# Antibody Fv variants against the FKBP-type PPIase domain of Finegoldia magna trigger factor

Target: NDTVSINFKGFVDDKAFDGGEAEDYELVLGSHTFIPGFEEQIVGHNAGDEFDVNVKFPEDYHEDSLKGKDAKFECKINSIKEKVLP

Starting Fv, numbered sequentially along each chain: VH: QVQLVQSGAEVKETGESLNISCKVSGNSETYYFISWVRQMPGNGLEWMGRIYLYDLDKNYRPSFQGHVTISADKSTSTAYLQWRSLKASDTAMYYCARTFNLGAFLDKNYTKDDIWGQGTMVTVSS VL: EIVMTQSPLTLPVTPGAPASISCRSSQSGFPSNDNTFLDWYLQKPGQSPQLLIYLVFKRASGVPDRFSGSGSGTDFTLKISRVEAEDVGVYYCMQSLITQDFGQGTRLEIK

Predicted complex (target, then binder):
Amino acid sequence: NDTVSINFKGFVDDKAFDGGEAEDYELVLGSHTFIPGFEEQIVGHNAGDEFDVNVKFPEDYHEDSLKGKDAKFECKINSIKEKVLP
Amino acid sequence: QVQLVQSGAEVKETGESLNISCKVSGNSETYYFISWVRQMPGNGLEWMGRIYLYDLDKNYRPSFQGHVTISADKSTSTAYLQWRSLKASDTAMYYCARTFNLGAFLDKNYTKDDIWGQGTMVTVSS
Amino acid sequence: EIVMTQSPLTLPVTPGAPASISCRSSQSGFPSNDNTFLDWYLQKPGQSPQLLIYLVFKRASGVPDRFSGSGSGTDFTLKISRVEAEDVGVYYCMQSLITQDFGQGTRLEIK
């Protein structure tokens, strides 16, 4: 359950969408707070890596403009730290 | 529209095995968790563990790890809670609940719609 | 595992009066992003639990606006501006991310 600091910028139909961008976002791997398929594409990357994540928003996603849409996220891993819970 | 239907009440003896189920009807994506929550008679809610239906990733409260097994069948949208050997202290109501953690993107429009099963009463006599 | 501590454990309230329930976590283990996964549930007598508040302050569908949540860090509060007879039950805070940790519950009673 490592914590990854990640920058990401998402695109649907080659256009950035509201809420699809963040810098220094703390993602706890295993939390599944990102849409399905996202975390799996982060695994294996190292701090400093830049890469694309390609995912599909669920058909019943809560944002109508994104439901069922294919998205590309341009990502950068800033740091990876092991989360230790006492 | 989405419903969680749990298997019926059980009366068992200590040492017996048990498998209770939680079926999700109303068909949806698999990006949700099924959690199991215990409520002993007269007591509060106690999270036992969860399973993520997308990839069957699971997490247990440490006190339950090794005592129960959580599993799911994606093809039937059914989650299971299983004991190898029941104890008298397992007498309780067991709830399943479908939950999401999706909130990282587009937080402003995120809505949460938890759905709970009706509960399965398990009585374990010695 | 995070310990969630509620107070009071029993809350007798006169109908129409406000009520306040406190929830404190043993540690601020939540990510520093804009989201804190802190929820409130109500279990009415004889019923399954139901979600009232999520993400600290957002009301679930169908929940009256007399219910509100607040807090940050390790300290969170559920408030009921005017208690009605139908509000009787046990209130739980719950934090989640990987594990889910319930508070011990606050039983709201009409006096």

All structures and effects on binding are computed predictions, not measurements.

## The light-chain loops and their heavy-chain neighbours

Following Q to K at VL position 27 and I to S at VL position 98, the target is predicted to be bound far worse than by the starting design, which remains the template. VL Q27 originally rests against target P86, and VL I98 covers target N1, V28, G30 and S31. The variant cannot be placed reliably. Serine may be too small and polar to replace isoleucine, but the edits are not separated.

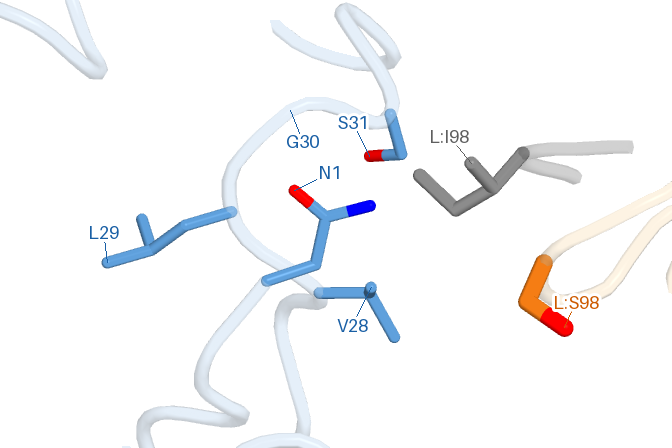
VL I to S at position 98 with target N1 and V28 to S31, showing the old side chain in gray, the new in orange and the target in blue. Only one of the repeated predictions is pictured each time, with dashes for its possible hydrogen bonds; a bond that most other predictions lack is treated as absent in the text.

Relative to the template, three VH edits, D to G at position 57, A to L at position 104 and L to N at position 106, are predicted to disfavor complex formation. Glycine removes a hydrogen bond to target H32. VH A104 lies against target Y25 and F34, whereas leucine meets target F17 and F57 in a shifted pose, and VH N106 touches target G19. The backbone bonds from VH positions 103 and 104 to target T33 disappear, suggesting that the loop loses its register.

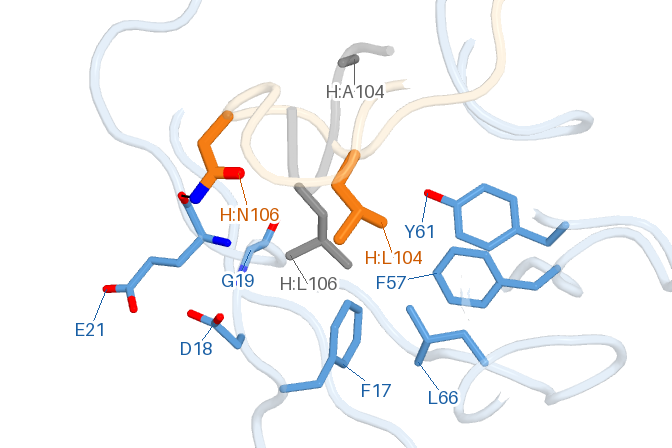
VH A to L at position 104 and L to N at position 106 near target F17, G19 and F57, with the old binder laid onto the new pose.

Between the template and a variant with E to K at VH position 29, S to Y at VL position 32 and N to Y at VL position 33, neither is the clearly better predicted binder. Lysine removes a like-charge pairing with target D60 and bonds to its backbone. The tyrosines give up hydrogen bonds to target E26 for contact along target A22 to Y25. Gains and losses may cancel, and the template is kept.

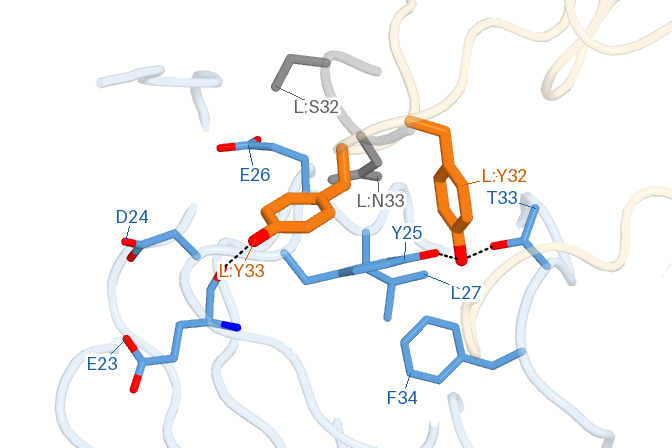
VL S to Y at position 32 and N to Y at position 33 beside target E23 to L27.

## CDR-H3 and the surrounding hydrophobic contacts

The variant with G to M at VH position 103 and L to N at VH position 106 engages the target more strongly in the model and becomes the template. Methionine keeps the backbone bond to target T33, adds one to target Y61, and lays a flexible nonpolar side chain against target Y25 and F34. At position 106, leucine's marginal contacts give way to a backbone bond with target E63. VH F105 also reaches target F57. Better filling of this aromatic surface plausibly helps, although neither edit is tested alone.

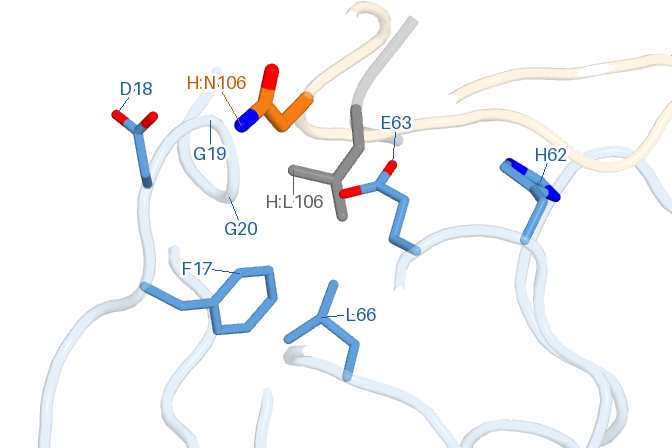
VH L to N at position 106 near target F17 to G20, H62 and E63.

With Y to G at VH position 52, L to R at VH position 102 and D to F at VL position 101, binding is expected to be far worse. In the template, VH Y52 leans on target H32 and VH L102 on target F34, I35 and Y61, while VL D101 has no lasting contact. No dependable complex emerges. Removing a ring and putting a charge against a nonpolar patch could each contribute.

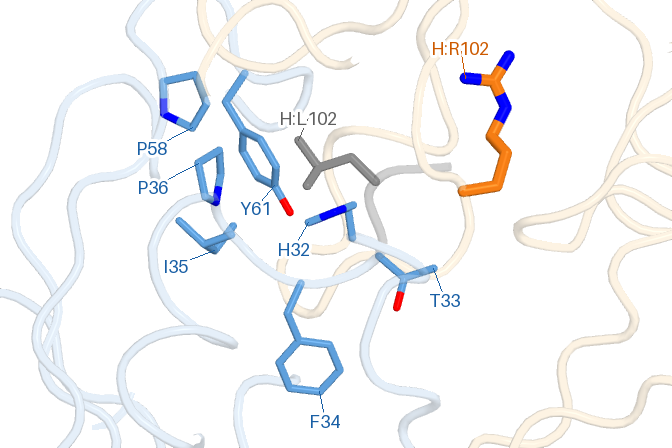
VH L to R at position 102 near target F34, I35 and Y61, with the variant laid onto the earlier pose.

Together, Y to L at VH position 31 and I to Y at VL position 98 strongly disfavor the modelled complex. Leucine retains target P36 but loses target P58. Tyrosine keeps target N1 but trades target V28, G30 and S31 for L85, and neighbouring VL L97 also loses target V28 and S31. The ring may be too bulky for the isoleucine site.

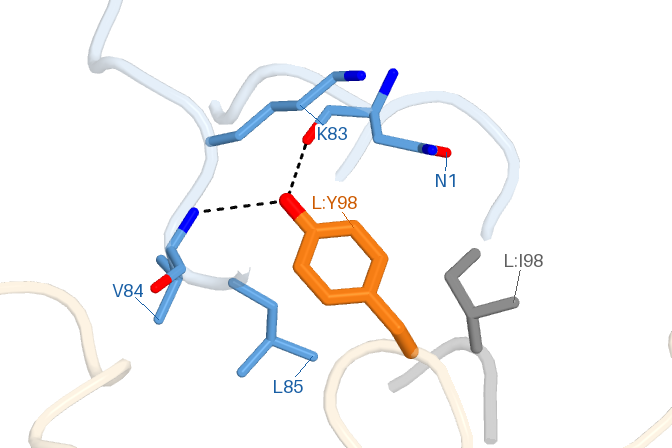
VL I to Y at position 98 near target N1 and K83 to L85, with the old binder laid onto the new pose.

## CDR-L1 and the target strand around E26

Against the template, a variant with F to V at VH position 100, S to V at VL position 32 and K to N at VL position 58 is the better predicted binder, and all three edits are carried forward. VL S32 by now only grazes target E26, whereas valine settles against target E26 and V28, and VL N33 gains a backbone bond to target E26. A small nonpolar group seems suited to this strand. The other two positions lack stable target contacts before and after, but could act indirectly.

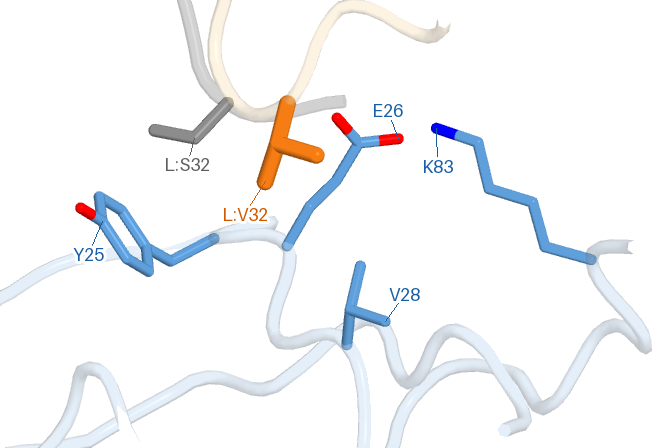
VL S to V at position 32 beside target E26 and V28.

The variant with F to K at VL position 30 and N to E at VL position 33 binds less strongly in the prediction. VL F30 rests on target K83 and P86, and VL N33 hydrogen-bonds to target Y25 and E26. Neither replacement holds a contact, and VL V32 loses target E26. Each edit introduces a charge near a like one, and glutamate cannot donate hydrogen bonds as asparagine does.

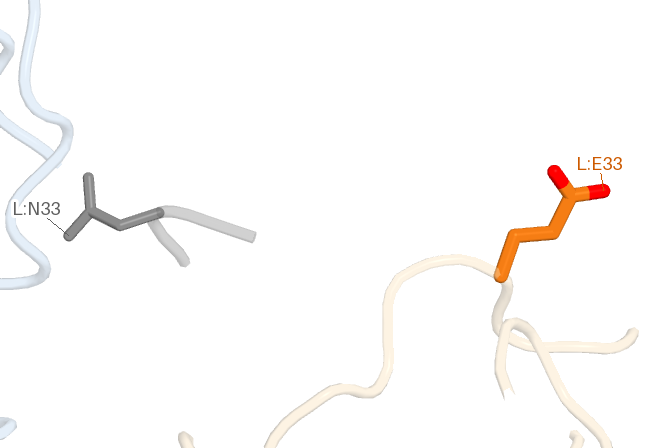
VL N to E at position 33, with the old binder laid onto the new pose and no target residue close enough to draw.

## The rim near target D60, H32 and N1

After E to S at VH position 29 and Y to V at VH position 31, the target is predicted to be bound better, and this variant becomes the template. Glutamate bonds to the backbone of target E59 but sits against acidic target D60. Serine instead hydrogen-bonds to that aspartate, as VH N27 now does too. Valine preserves tyrosine's contacts with target P36 and P58. Neutral donors probably suit this acidic loop, though valine may share the credit.

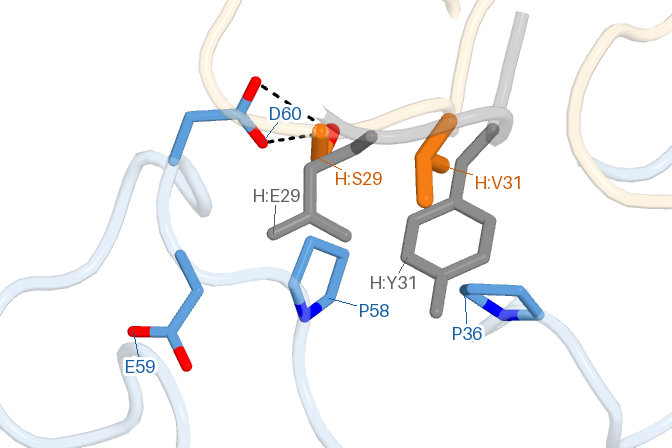
VH E to S at position 29 and Y to V at position 31 beside target P36 and P58 to D60.

Compared with the template, D to K at VH position 57 with F to Q at VL position 30 is computed to disfavor binding. The aspartate's hydrogen bond to target H32 and the phenylalanine's contact with target K83 both vanish without replacement. Both earlier variants that edit these positions also fare worse, consistent with the original residues being useful.

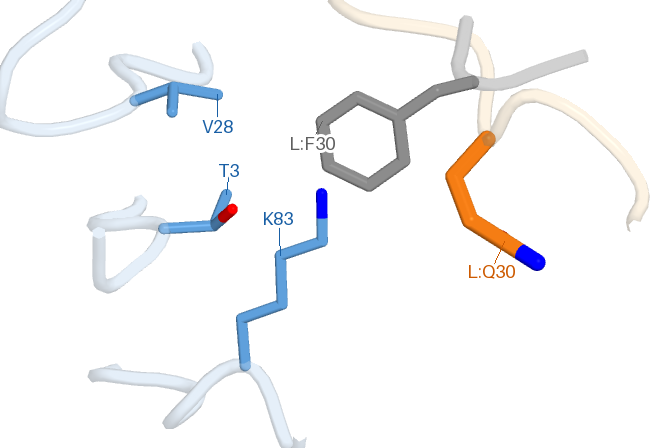
VL F to Q at position 30 near target T3, V28 and K83.

Neither design has a clear predicted advantage when the template is compared with a variant carrying N to R at VH position 109, T to Q at VH position 111 and Y in place of Q at VL position 100. Glutamine touches target H62 as threonine does, and the other two positions stay free of persistent contacts. The template is retained.

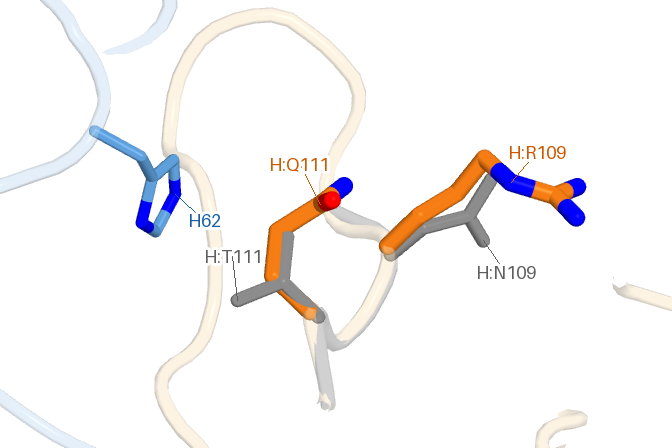
VH N to R at position 109 and T to Q at position 111, with target H62.

A variant combining F to M at VH position 33, N to H at VL position 33 and I to Y at VL position 98 is modelled to engage the target less strongly. Methionine preserves contact with target H32. Histidine forfeits asparagine's hydrogen bonds to target Y25 and E26, and VL V32 leaves the strand. Tyrosine bonds to target N1 and touches V28 but abandons target G30 and S31. The light-chain losses are the likelier cause.

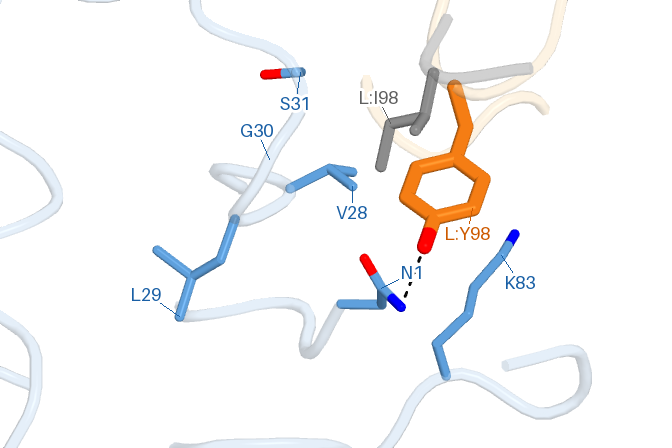
VL I to Y at position 98 near target N1, V28 to S31 and K83.

Following S to F at VH position 29 and F to L at VH position 33, the target is expected to be bound about as well as by the template, which stays. Phenylalanine bonds to target D60 through its backbone and covers target P58 and E59, but VH V31 loses both target prolines, perhaps offsetting the gain. Leucine maintains the contact with target H32.

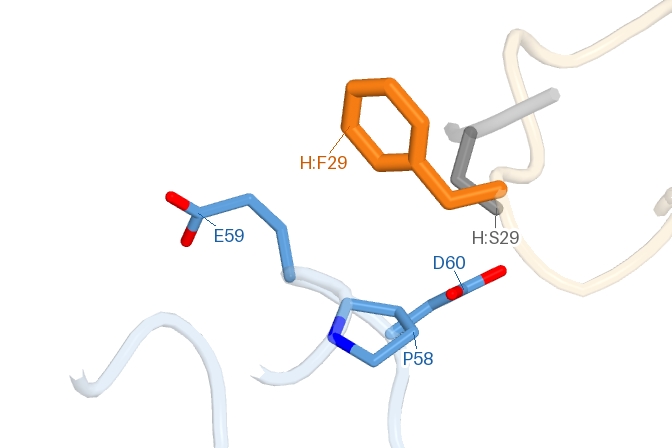
VH S to F at position 29 beside target P58, E59 and D60.

## The aromatic pocket and adjoining loops

Three VH edits, Y to R at position 54, F to Y at position 105 and N to V at position 106, are predicted to strongly disfavor complex formation. Arginine keeps target P36 and adds a salt bridge to target E40, and valine retains the backbone bond to target E63. Tyrosine stays among target F8, I35, F57 and F73 but loses phenylalanine's contacts with target F17 and G19 and its backbone bond to target E63. Placing a hydroxyl in this nonpolar pocket is a plausible, though not isolated, cause.

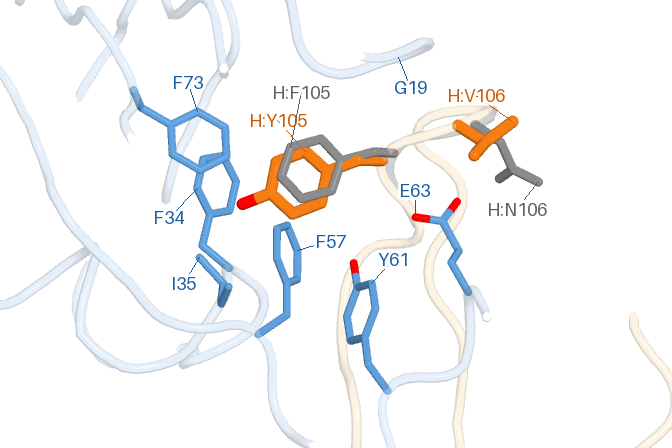
VH F to Y at position 105 and N to V at position 106 near target I35, F57, E63 and F73.

Of the template and a variant with L to S at VH position 56, N to R at VH position 109 and S to G at VL position 96, the better predicted binder is the variant, which becomes the template. None of these positions contacts the target consistently, before or after. VH F105 gains target F34 while VH T111 loses target H62, but the contacts do not clearly explain the improvement.

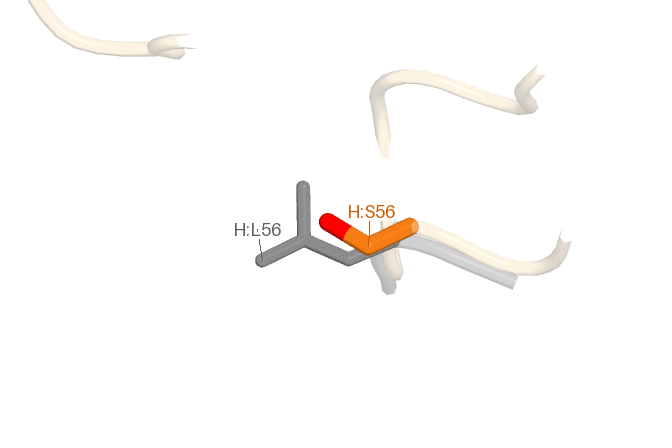
VH L to S at position 56, with no target residue close enough to draw.

The variant with V to F at VH position 31 and N to G at VH position 106 engages the target less strongly in the model. Phenylalanine meets the same target P36 and P58 as valine. Glycine keeps the backbone bond to target E63 but loses the packing against it. Contacts from VH N27 to target D60, VH Y54 to target P36 and VH K108 to target Y25 also lapse, outweighing new ones elsewhere, perhaps through crowding or a looser loop.

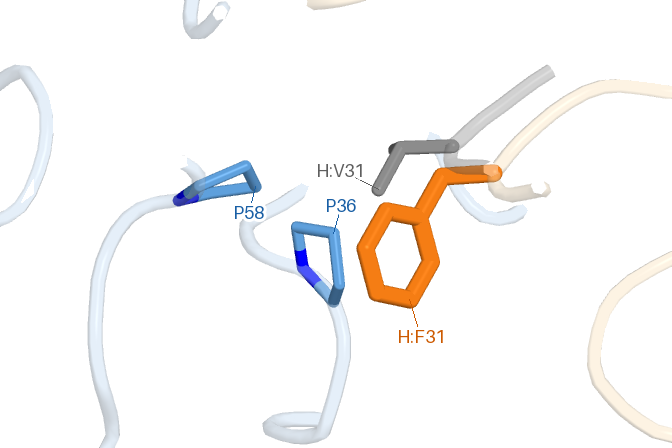
VH V to F at position 31 beside target P36 and P58.

## The interface as a whole

The best design carries VH S29, V31, S56, V100, M103, N106 and R109 with VL V32, N58 and G96. It is predicted to bind far better than the starting design, with a confidently modelled interface.

Final Fv: VH: QVQLVQSGAEVKETGESLNISCKVSGNSSTVYFISWVRQMPGNGLEWMGRIYLYDSDKNYRPSFQGHVTISADKSTSTAYLQWRSLKASDTAMYYCARTVNLMAFNDKRYTKDDIWGQGTMVTVSS VL: EIVMTQSPLTLPVTPGAPASISCRSSQSGFPVNDNTFLDWYLQKPGQSPQLLIYLVFNRASGVPDRFSGSGSGTDFTLKISRVEAEDVGVYYCMQGLITQDFGQGTRLEIK

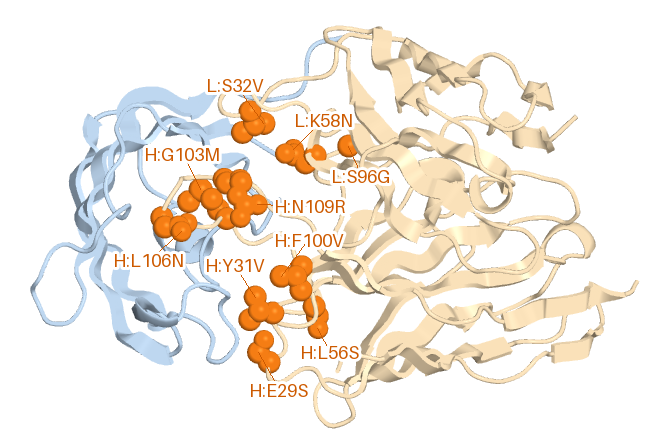
The whole final complex, with the target pale blue, the binder pale orange and side chains that differ from the start as orange spheres.

The predictions favor a hydrophobic CDR-H3 core: VH F105 in the pocket of target F8, F17, F34, I35, F57 and F73, VH M103 against target Y25 and F34, and VH L102 against target Y61. Backbone bonds to target T33, Y61 and E63 secure this loop.

Around it, they favor neutral hydrogen-bond donors at VH positions 27 to 29 facing target D60, compact VH V31 by the prolines, and VH D57 bonding to target H32, with VH Y52 and a nonpolar residue at VH position 33 alongside. The light chain is best served by V32 and N33 along target Y25 to V28, and I98 over target N1, G30 and S31.

Because edits come in groups, the cautions are inferences. The predictions argue against charge or hydroxyl groups in the hydrophobic core, a bulkier residue at VH position 104, serine or tyrosine at VL position 98, polar replacements for VL F30, and acidic side chains facing target E26 or D60.